The target is the conjugal transfer protein TraJ from Klebsiella.

Target sequence: MERSSLCGSSVIFNEAVFLLSPVRSGFIKKLNEFKNALGFLTDVQIETLALYSFGASHNQISEVLNIAVGTSKNRVNRILAALPIRTREEVFYFLFASGMAFSFCKVVTELIGSRVNKLLTK

Starting binder sequence: SYNMSEELRQELLKEIEELMEKAKGESPEIQELYKLMYEMVEAPTQKIALKYFKKYLKKALEVWKKA

Structure prediction before any mutation:
Amino acid sequence: MERSSLCGSSVIFNEAVFLLSPVRSGFIKKLNEFKNALGFLTDVQIETLALYSFGASHNQISEVLNIAVGTSKNRVNRILAALPIRTREEVFYFLFASGMAFSFCKVVTELIGSRVNKLLTK
Amino acid sequence: SYNMSEELRQELLKEIEELMEKAKGESPEIQELYKLMYEMVEAPTQKIALKYFKKYLKKALEVWKKA
């Protein structure tokens, strides 16, 4: 049995559930499209997407990434246009289902830690 | 059921343990974020892993608002 992703199981949901659902066939197609689209995002788009999926406001994203609020809004819109999904909750669930959850948590923790460390060292 | 390769799971847990060790000088909040990542990877089921992922998200936003 193959284990192929960051959480091993980026199919961190069991294969039986994934394979047995007819409704899930539309989900699988969207999931594959989501995973493919992630591969084309730049590093800054990945960072922005990670923060957005965690519920960050555009003000919060702008502070962490040191960008204008308008830039944050435009970037999120461009990222969502590239994905097969349209809502923050869908981003969250497909991020988890794709097996990228660990990688995104690592990116977010590093970004937050960098900000906290800057504050503490000043 | 949740079925991650045990080899991959142990590899990720070891990576997180190394991050937690390096993070001992970080704030308690940052250390808690790494702990939630550990619990997510260690989780025996997909449902439990998702629970910790959601907890991670809420905590990350709280820490971020304070920073």

All structures and effects described here come from computation, not experiment.

With alanine in place of the binder's Ile16, would you expect a stronger or weaker binder? Stronger, by prediction. The starting design cannot be placed reliably on TraJ, whereas this mutant docks with Ala16, in helix 1, against target Phe102. Alanine suits a helix better than β-branched isoleucine, which may help this surface fit. The mutant becomes the working design.

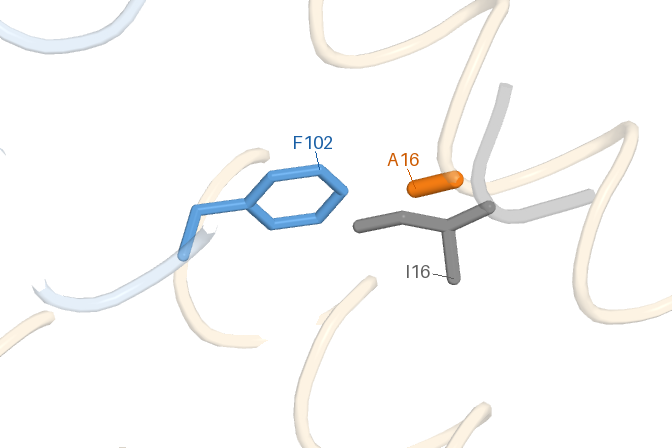
Alanine in place of Ile16 beside target Phe102, with the old side chain gray, the new one orange and the target blue. The close-ups each come from a single predicted structure, whose polar contacts are dashed; the text counts only contacts that most of the models share.

Should glutamine in place of Glu26, with lysine in place of Leu61, be avoided? Not necessarily; predicted binding is about the same. Loop residue 26 still grazes target Asn117 and now brushes Gly113. In helix 3, Lys61 keeps leucine's contact with target Phe54 but loses Gly55. The binder shifts, making new contacts that may offset those it gives up. The working design is unchanged.

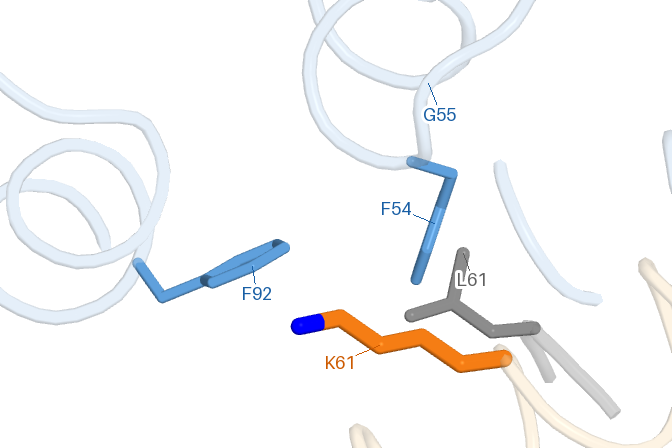
Lysine in place of Leu61, near target Phe54, Gly55 and Phe92.

Suppose the binder has leucine in place of Ile30 and serine in place of Tyr34. Is that an upgrade? No, a predicted downgrade, and neither is kept. Both sit in helix 2. Ile30 rests on target Ile112 and Gly113, but leucine holds only Gly113. Serine, probably too short, loses tyrosine's contact with target Thr109, as does binder Leu33 in the shifted complex. Either mutation could be responsible.

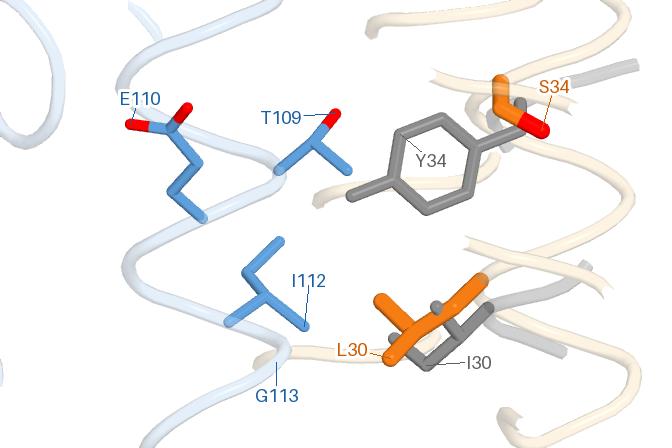
Leucine in place of Ile30 and serine in place of Tyr34, near target Thr109, Glu110, Ile112 and Gly113.

Would glutamate in place of Gln46 and isoleucine in place of Tyr56 make a stronger or weaker binder? Stronger, in the model. Gln46 hydrogen-bonds to the backbone of target Ile12 and Ala16, whereas glutamate only skims target Leu20 and Phe96. Ile56 stays against target Cys105 but gives up tyrosine's hydrogen bonds and its contact with target Phe54. These losses do not explain the gain. Both helix 3 mutations enter the working design.

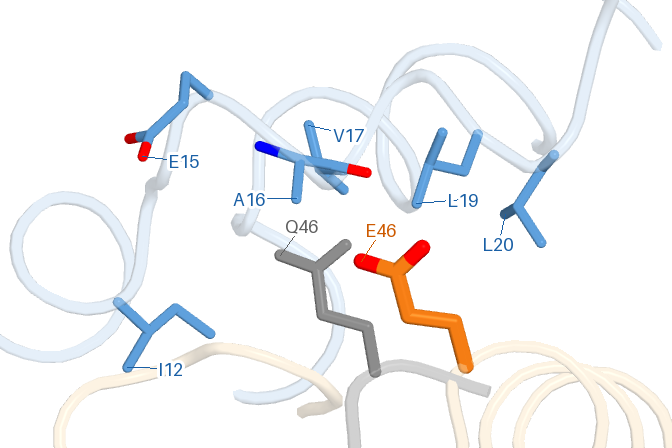
Glutamate in place of Gln46, with target residues including Ile12, Glu15, Ala16 and Leu20.

Should alanine in place of Glu46 be avoided? Yes, predicted binding drops. Alanine settles against target Tyr93 and Phe96, where glutamate hardly engages. However, the binder moves: its Leu50 and Phe53 leave target Phe96, and its Met40 leaves target Ala101. The local gain seems to cost more valuable packing elsewhere, so Glu46 stays.

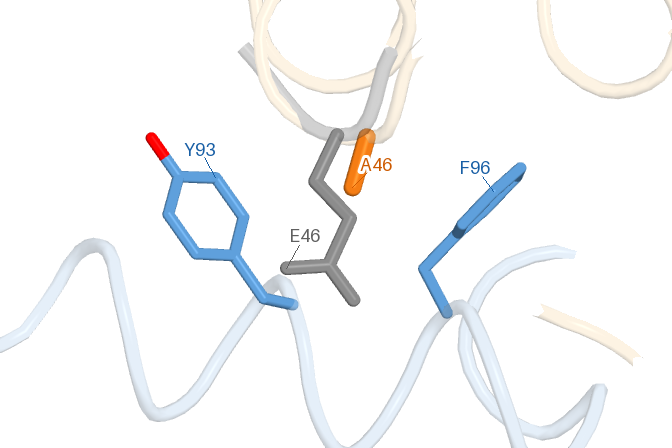
Alanine in place of Glu46 near target Tyr93 and Phe96, with the old binder overlaid on the new pose.

Suppose leucine goes in place of Ser27 and glutamine in place of Met40. Would binding improve? No, the prediction is a large downgrade, and both are dropped. In the loop, Leu27 reaches target Leu120, where serine has no lasting partner. In helix 2, Met40 lies against target Ala101 and Phe102, while glutamine only brushes Phe102, and the binder shifts. A polar amide probably suits this nonpolar patch poorly, though Leu27 may share the blame.

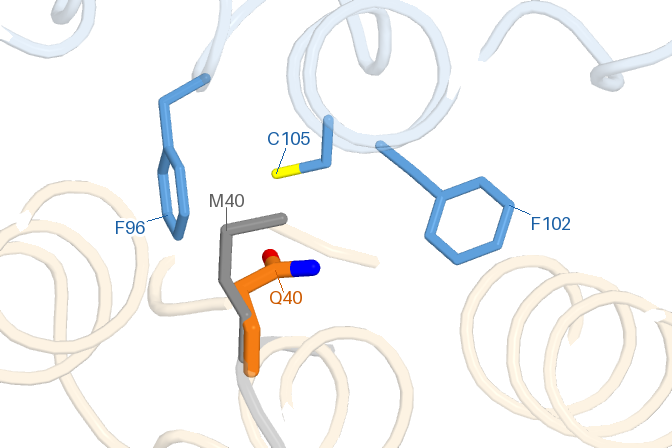
Glutamine in place of Met40 near target Phe96, Phe102 and Cys105, with the old binder overlaid on the new pose.

With methionine in place of Glu15 and asparagine in place of Tyr34, is the binder stronger or weaker? It is predicted to be far weaker, with no reliable docking. In helix 1, Glu15 lies on target Phe102 and forms a salt bridge with Lys106, which uncharged methionine cannot do. The Tyr34 ring that meets target Thr109 also disappears. Either loss may matter, and the working design stands.

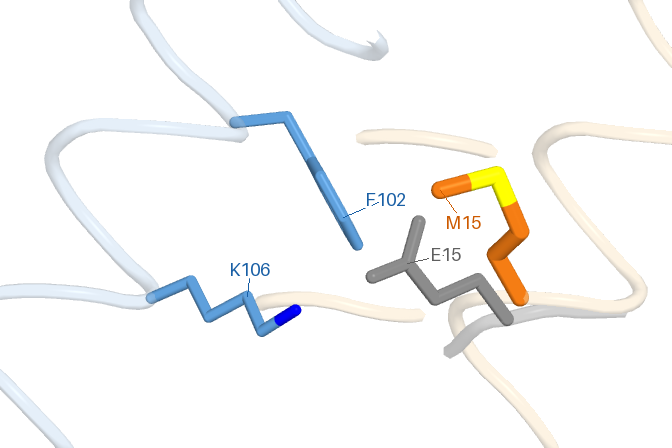
Methionine in place of Glu15, overlaid on the earlier pose beside target Phe102 and Lys106.

Should histidine in place of Glu15, with valine in place of Ala16, be avoided? Yes, computed binding falls sharply, and neither is kept. The mutant has no dependable placement on TraJ. Both original residues touch target Phe102. Mostly neutral histidine is a poor substitute in the salt bridge to target Lys106, and valine returns a β-branch to position 16. Both are plausible causes.

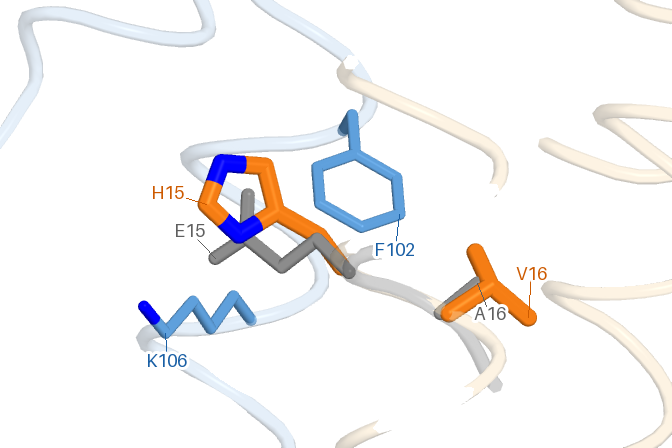
Histidine in place of Glu15 and valine in place of Ala16, overlaid on the earlier pose beside target Phe102 and Lys106.

Would threonine in place of Trp64 and tyrosine in place of Ala67 be an upgrade? No, a modelled downgrade. Near the end of helix 3, Trp64 spans target Gln60, Val64 and Ile112, while threonine reaches only Val64. At the binder's tip, Tyr67 meets target Val116 and Leu119 more fully than alanine does, but apparently cannot make up for the missing indole ring. The pair is set aside.

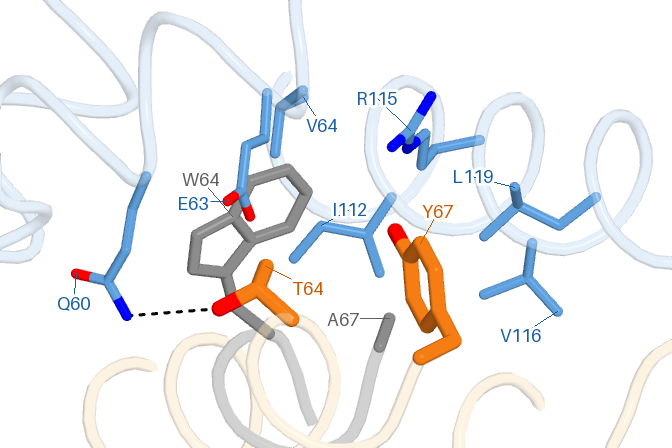
Threonine in place of Trp64 and tyrosine in place of Ala67, with target residues including Gln60, Val64, Ile112, Val116 and Leu119.

Given leucine in place of Ala16 and serine in place of Leu57, would you call the binder stronger or weaker? Stronger, by prediction, and this becomes the working design. Residue 16 still meets target Phe102, and residue 57, in helix 3, still meets target Phe54 and Phe92. Binder Met40 gains target Cys105, and binder Leu61 gains target Ala56. The smaller serine may let its helix sit closer, although this pair alone cannot assign credit.

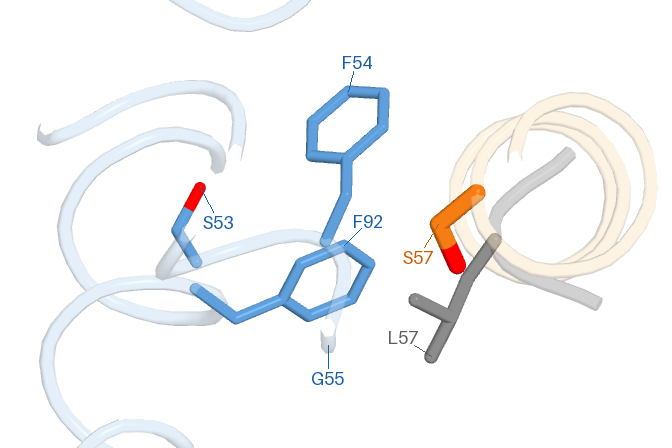
Serine in place of Leu57, near target Ser53, Phe54, Gly55 and Phe92.

Should alanine in place of Leu16 be avoided? No, it boosts predicted binding and is carried forward. Either side chain touches target Phe102, but with alanine, binder Lys54 gains a hydrogen bond to target Tyr93, while binder Met40 loses target Cys105. Less bulk may seat the binder better. The working design now differs only by Ser57 from the one before the preceding pair, so serine is itself a predicted gain.

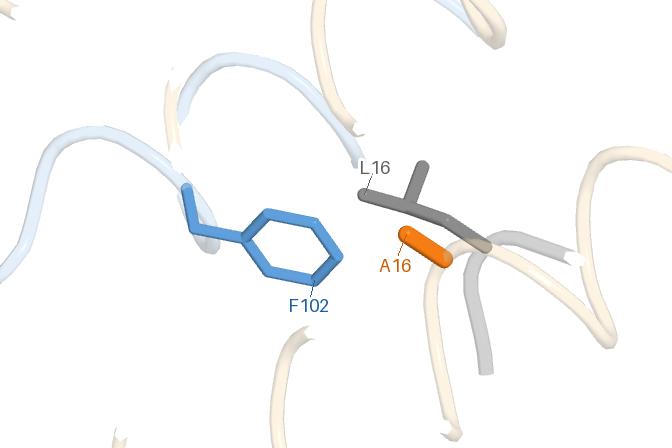
Alanine in place of Leu16, beside target Phe102.

Suppose leucine stands in place of Glu26. Is that an upgrade? No, more of a wash in the model. A hydrogen bond to target Asn117 gives way to packing against the same residue, and binder Trp64 loses target Leu119. That hydrogen bond appears dispensable, but the working design keeps Glu26.

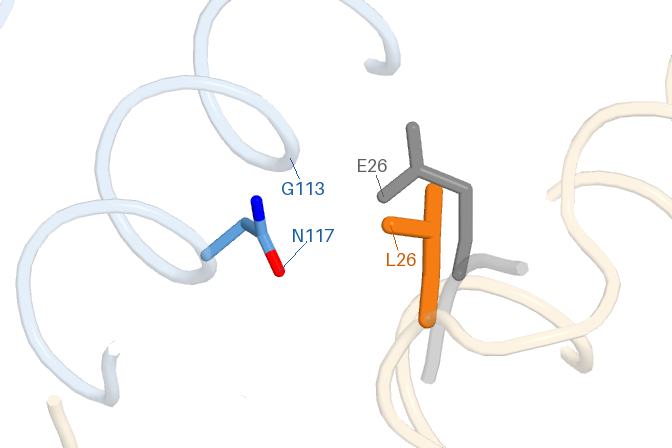
Leucine in place of Glu26, near target Gly113 and Asn117.

Would tyrosine in place of Glu26 and glutamate in place of Leu61 give a stronger or weaker binder? Much weaker, as computed, so neither is adopted. Tyr26 trades the hydrogen bond to target Asn117 for packing, as leucine does harmlessly. Leu61 rests on target Gly55 and Ala56, whereas glutamate only grazes Phe54 and Gly55, and binder Leu50 and Lys54 both lose target Tyr93. Since lysine is tolerated at 61 in an earlier mutant, the negative charge is a likely culprit, though it is not tested alone.

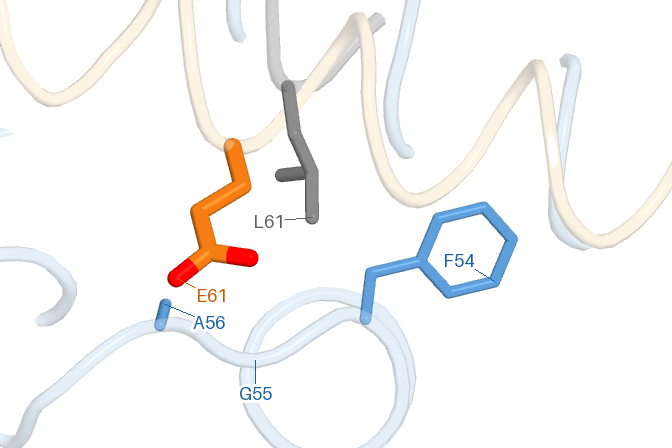
Glutamate in place of Leu61, near target Phe54, Gly55 and Ala56.

Should valine in place of Leu19, with leucine in place of Glu46, be avoided? Yes, predicted binding drops steeply. In helix 1, Leu19 presses against target Phe102 and Lys106, which the shorter valine scarcely reaches. Leu46 turns a glancing contact into packing on target Tyr93 and Phe96, while binder Leu50 loses Tyr93 and binder Lys54 loses its hydrogen bond there. This echoes alanine at 46, though both mutations may contribute. Neither is retained.

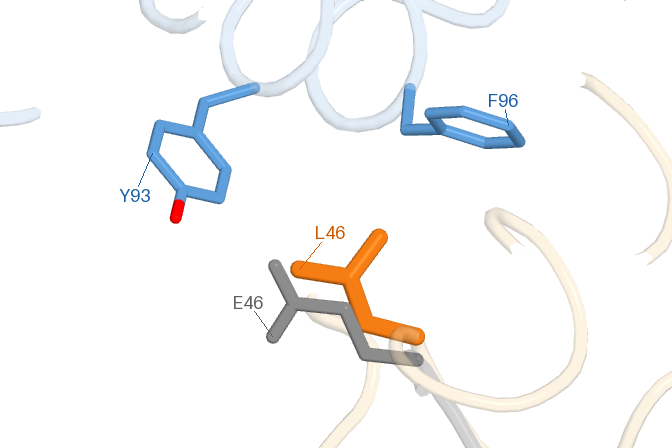
Leucine in place of Glu46 near target Tyr93 and Phe96, with the old binder overlaid on the new pose.

Imagine leucine in place of Ile30 and isoleucine in place of Phe53. Would that be an upgrade? No, a severe predicted downgrade, with no trustworthy docking. From helix 3, Phe53 touches target Phe54, Phe92, Phe96, Ala101 and Cys105, a largely aromatic pocket that isoleucine probably cannot fill. Leu30 may also hurt, by disturbing the packing on target Ile112 and Gly113. The working design stays as it is.

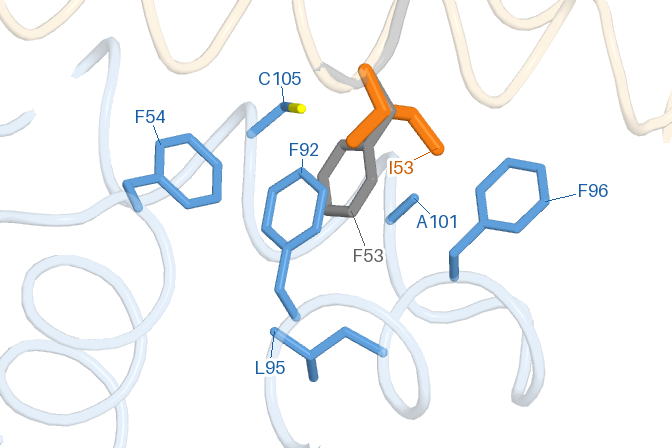
Isoleucine in place of Phe53, overlaid on the earlier pose among target Phe54, Phe92, Leu95, Phe96, Ala101 and Cys105.

With valine in place of Leu50, would the binder be stronger or weaker? Far weaker, by prediction. Leu50, in helix 3, bridges target Tyr93 and Phe96, while valine holds only Phe96. Binder Lys54 also loses Tyr93, and binder Ser57 loses target Phe92, despite new contacts elsewhere. Leucine's extra reach seems to keep this stretch of helix seated, and Leu50 stays.

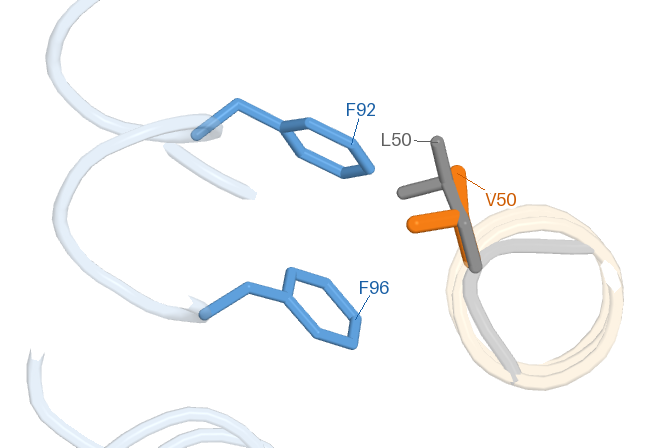
Valine in place of Leu50 near target Phe92 and Phe96, with the old binder overlaid on the new pose.

The best design overall carries Ala16, Glu46, Ile56 and Ser57. Its interface is modelled with confidence, and it is predicted to bind far better than the start.

Final binder sequence: SYNMSEELRQELLKEAEELMEKAKGESPEIQELYKLMYEMVEAPTEKIALKYFKKISKKALEVWKKA

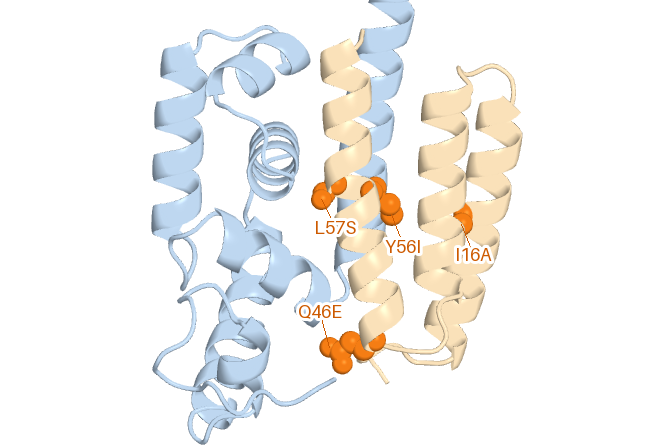
The whole final complex, with the target pale blue, the binder pale orange and the side chains that differ from the start as orange spheres.

The predictions favor a binder that covers TraJ's aromatic surface with well-sized nonpolar side chains. On helix 3, Leu50 has the clearest support, with Lys54 nearby hydrogen-bonding to target Tyr93. Paired mutations suggest keeping the large rings of binder Phe53, Trp64 and Tyr34, the nonpolar reach of Leu19, Ile30 and Met40, and the charge of Glu15 opposite target Lys106.

Elsewhere, the predictions favor restraint: alanine at binder position 16, serine at 57, and a lightly engaged glutamate at 46, accompanied by isoleucine at 56. Loop position 26 appears tolerant. They argue against shortening Leu50, against nonpolar residues at 46 and, less certainly, against β-branching at 16 or a negative charge at 61. An added contact seems to be a poor bargain when it pulls the main packing residues away from their partners.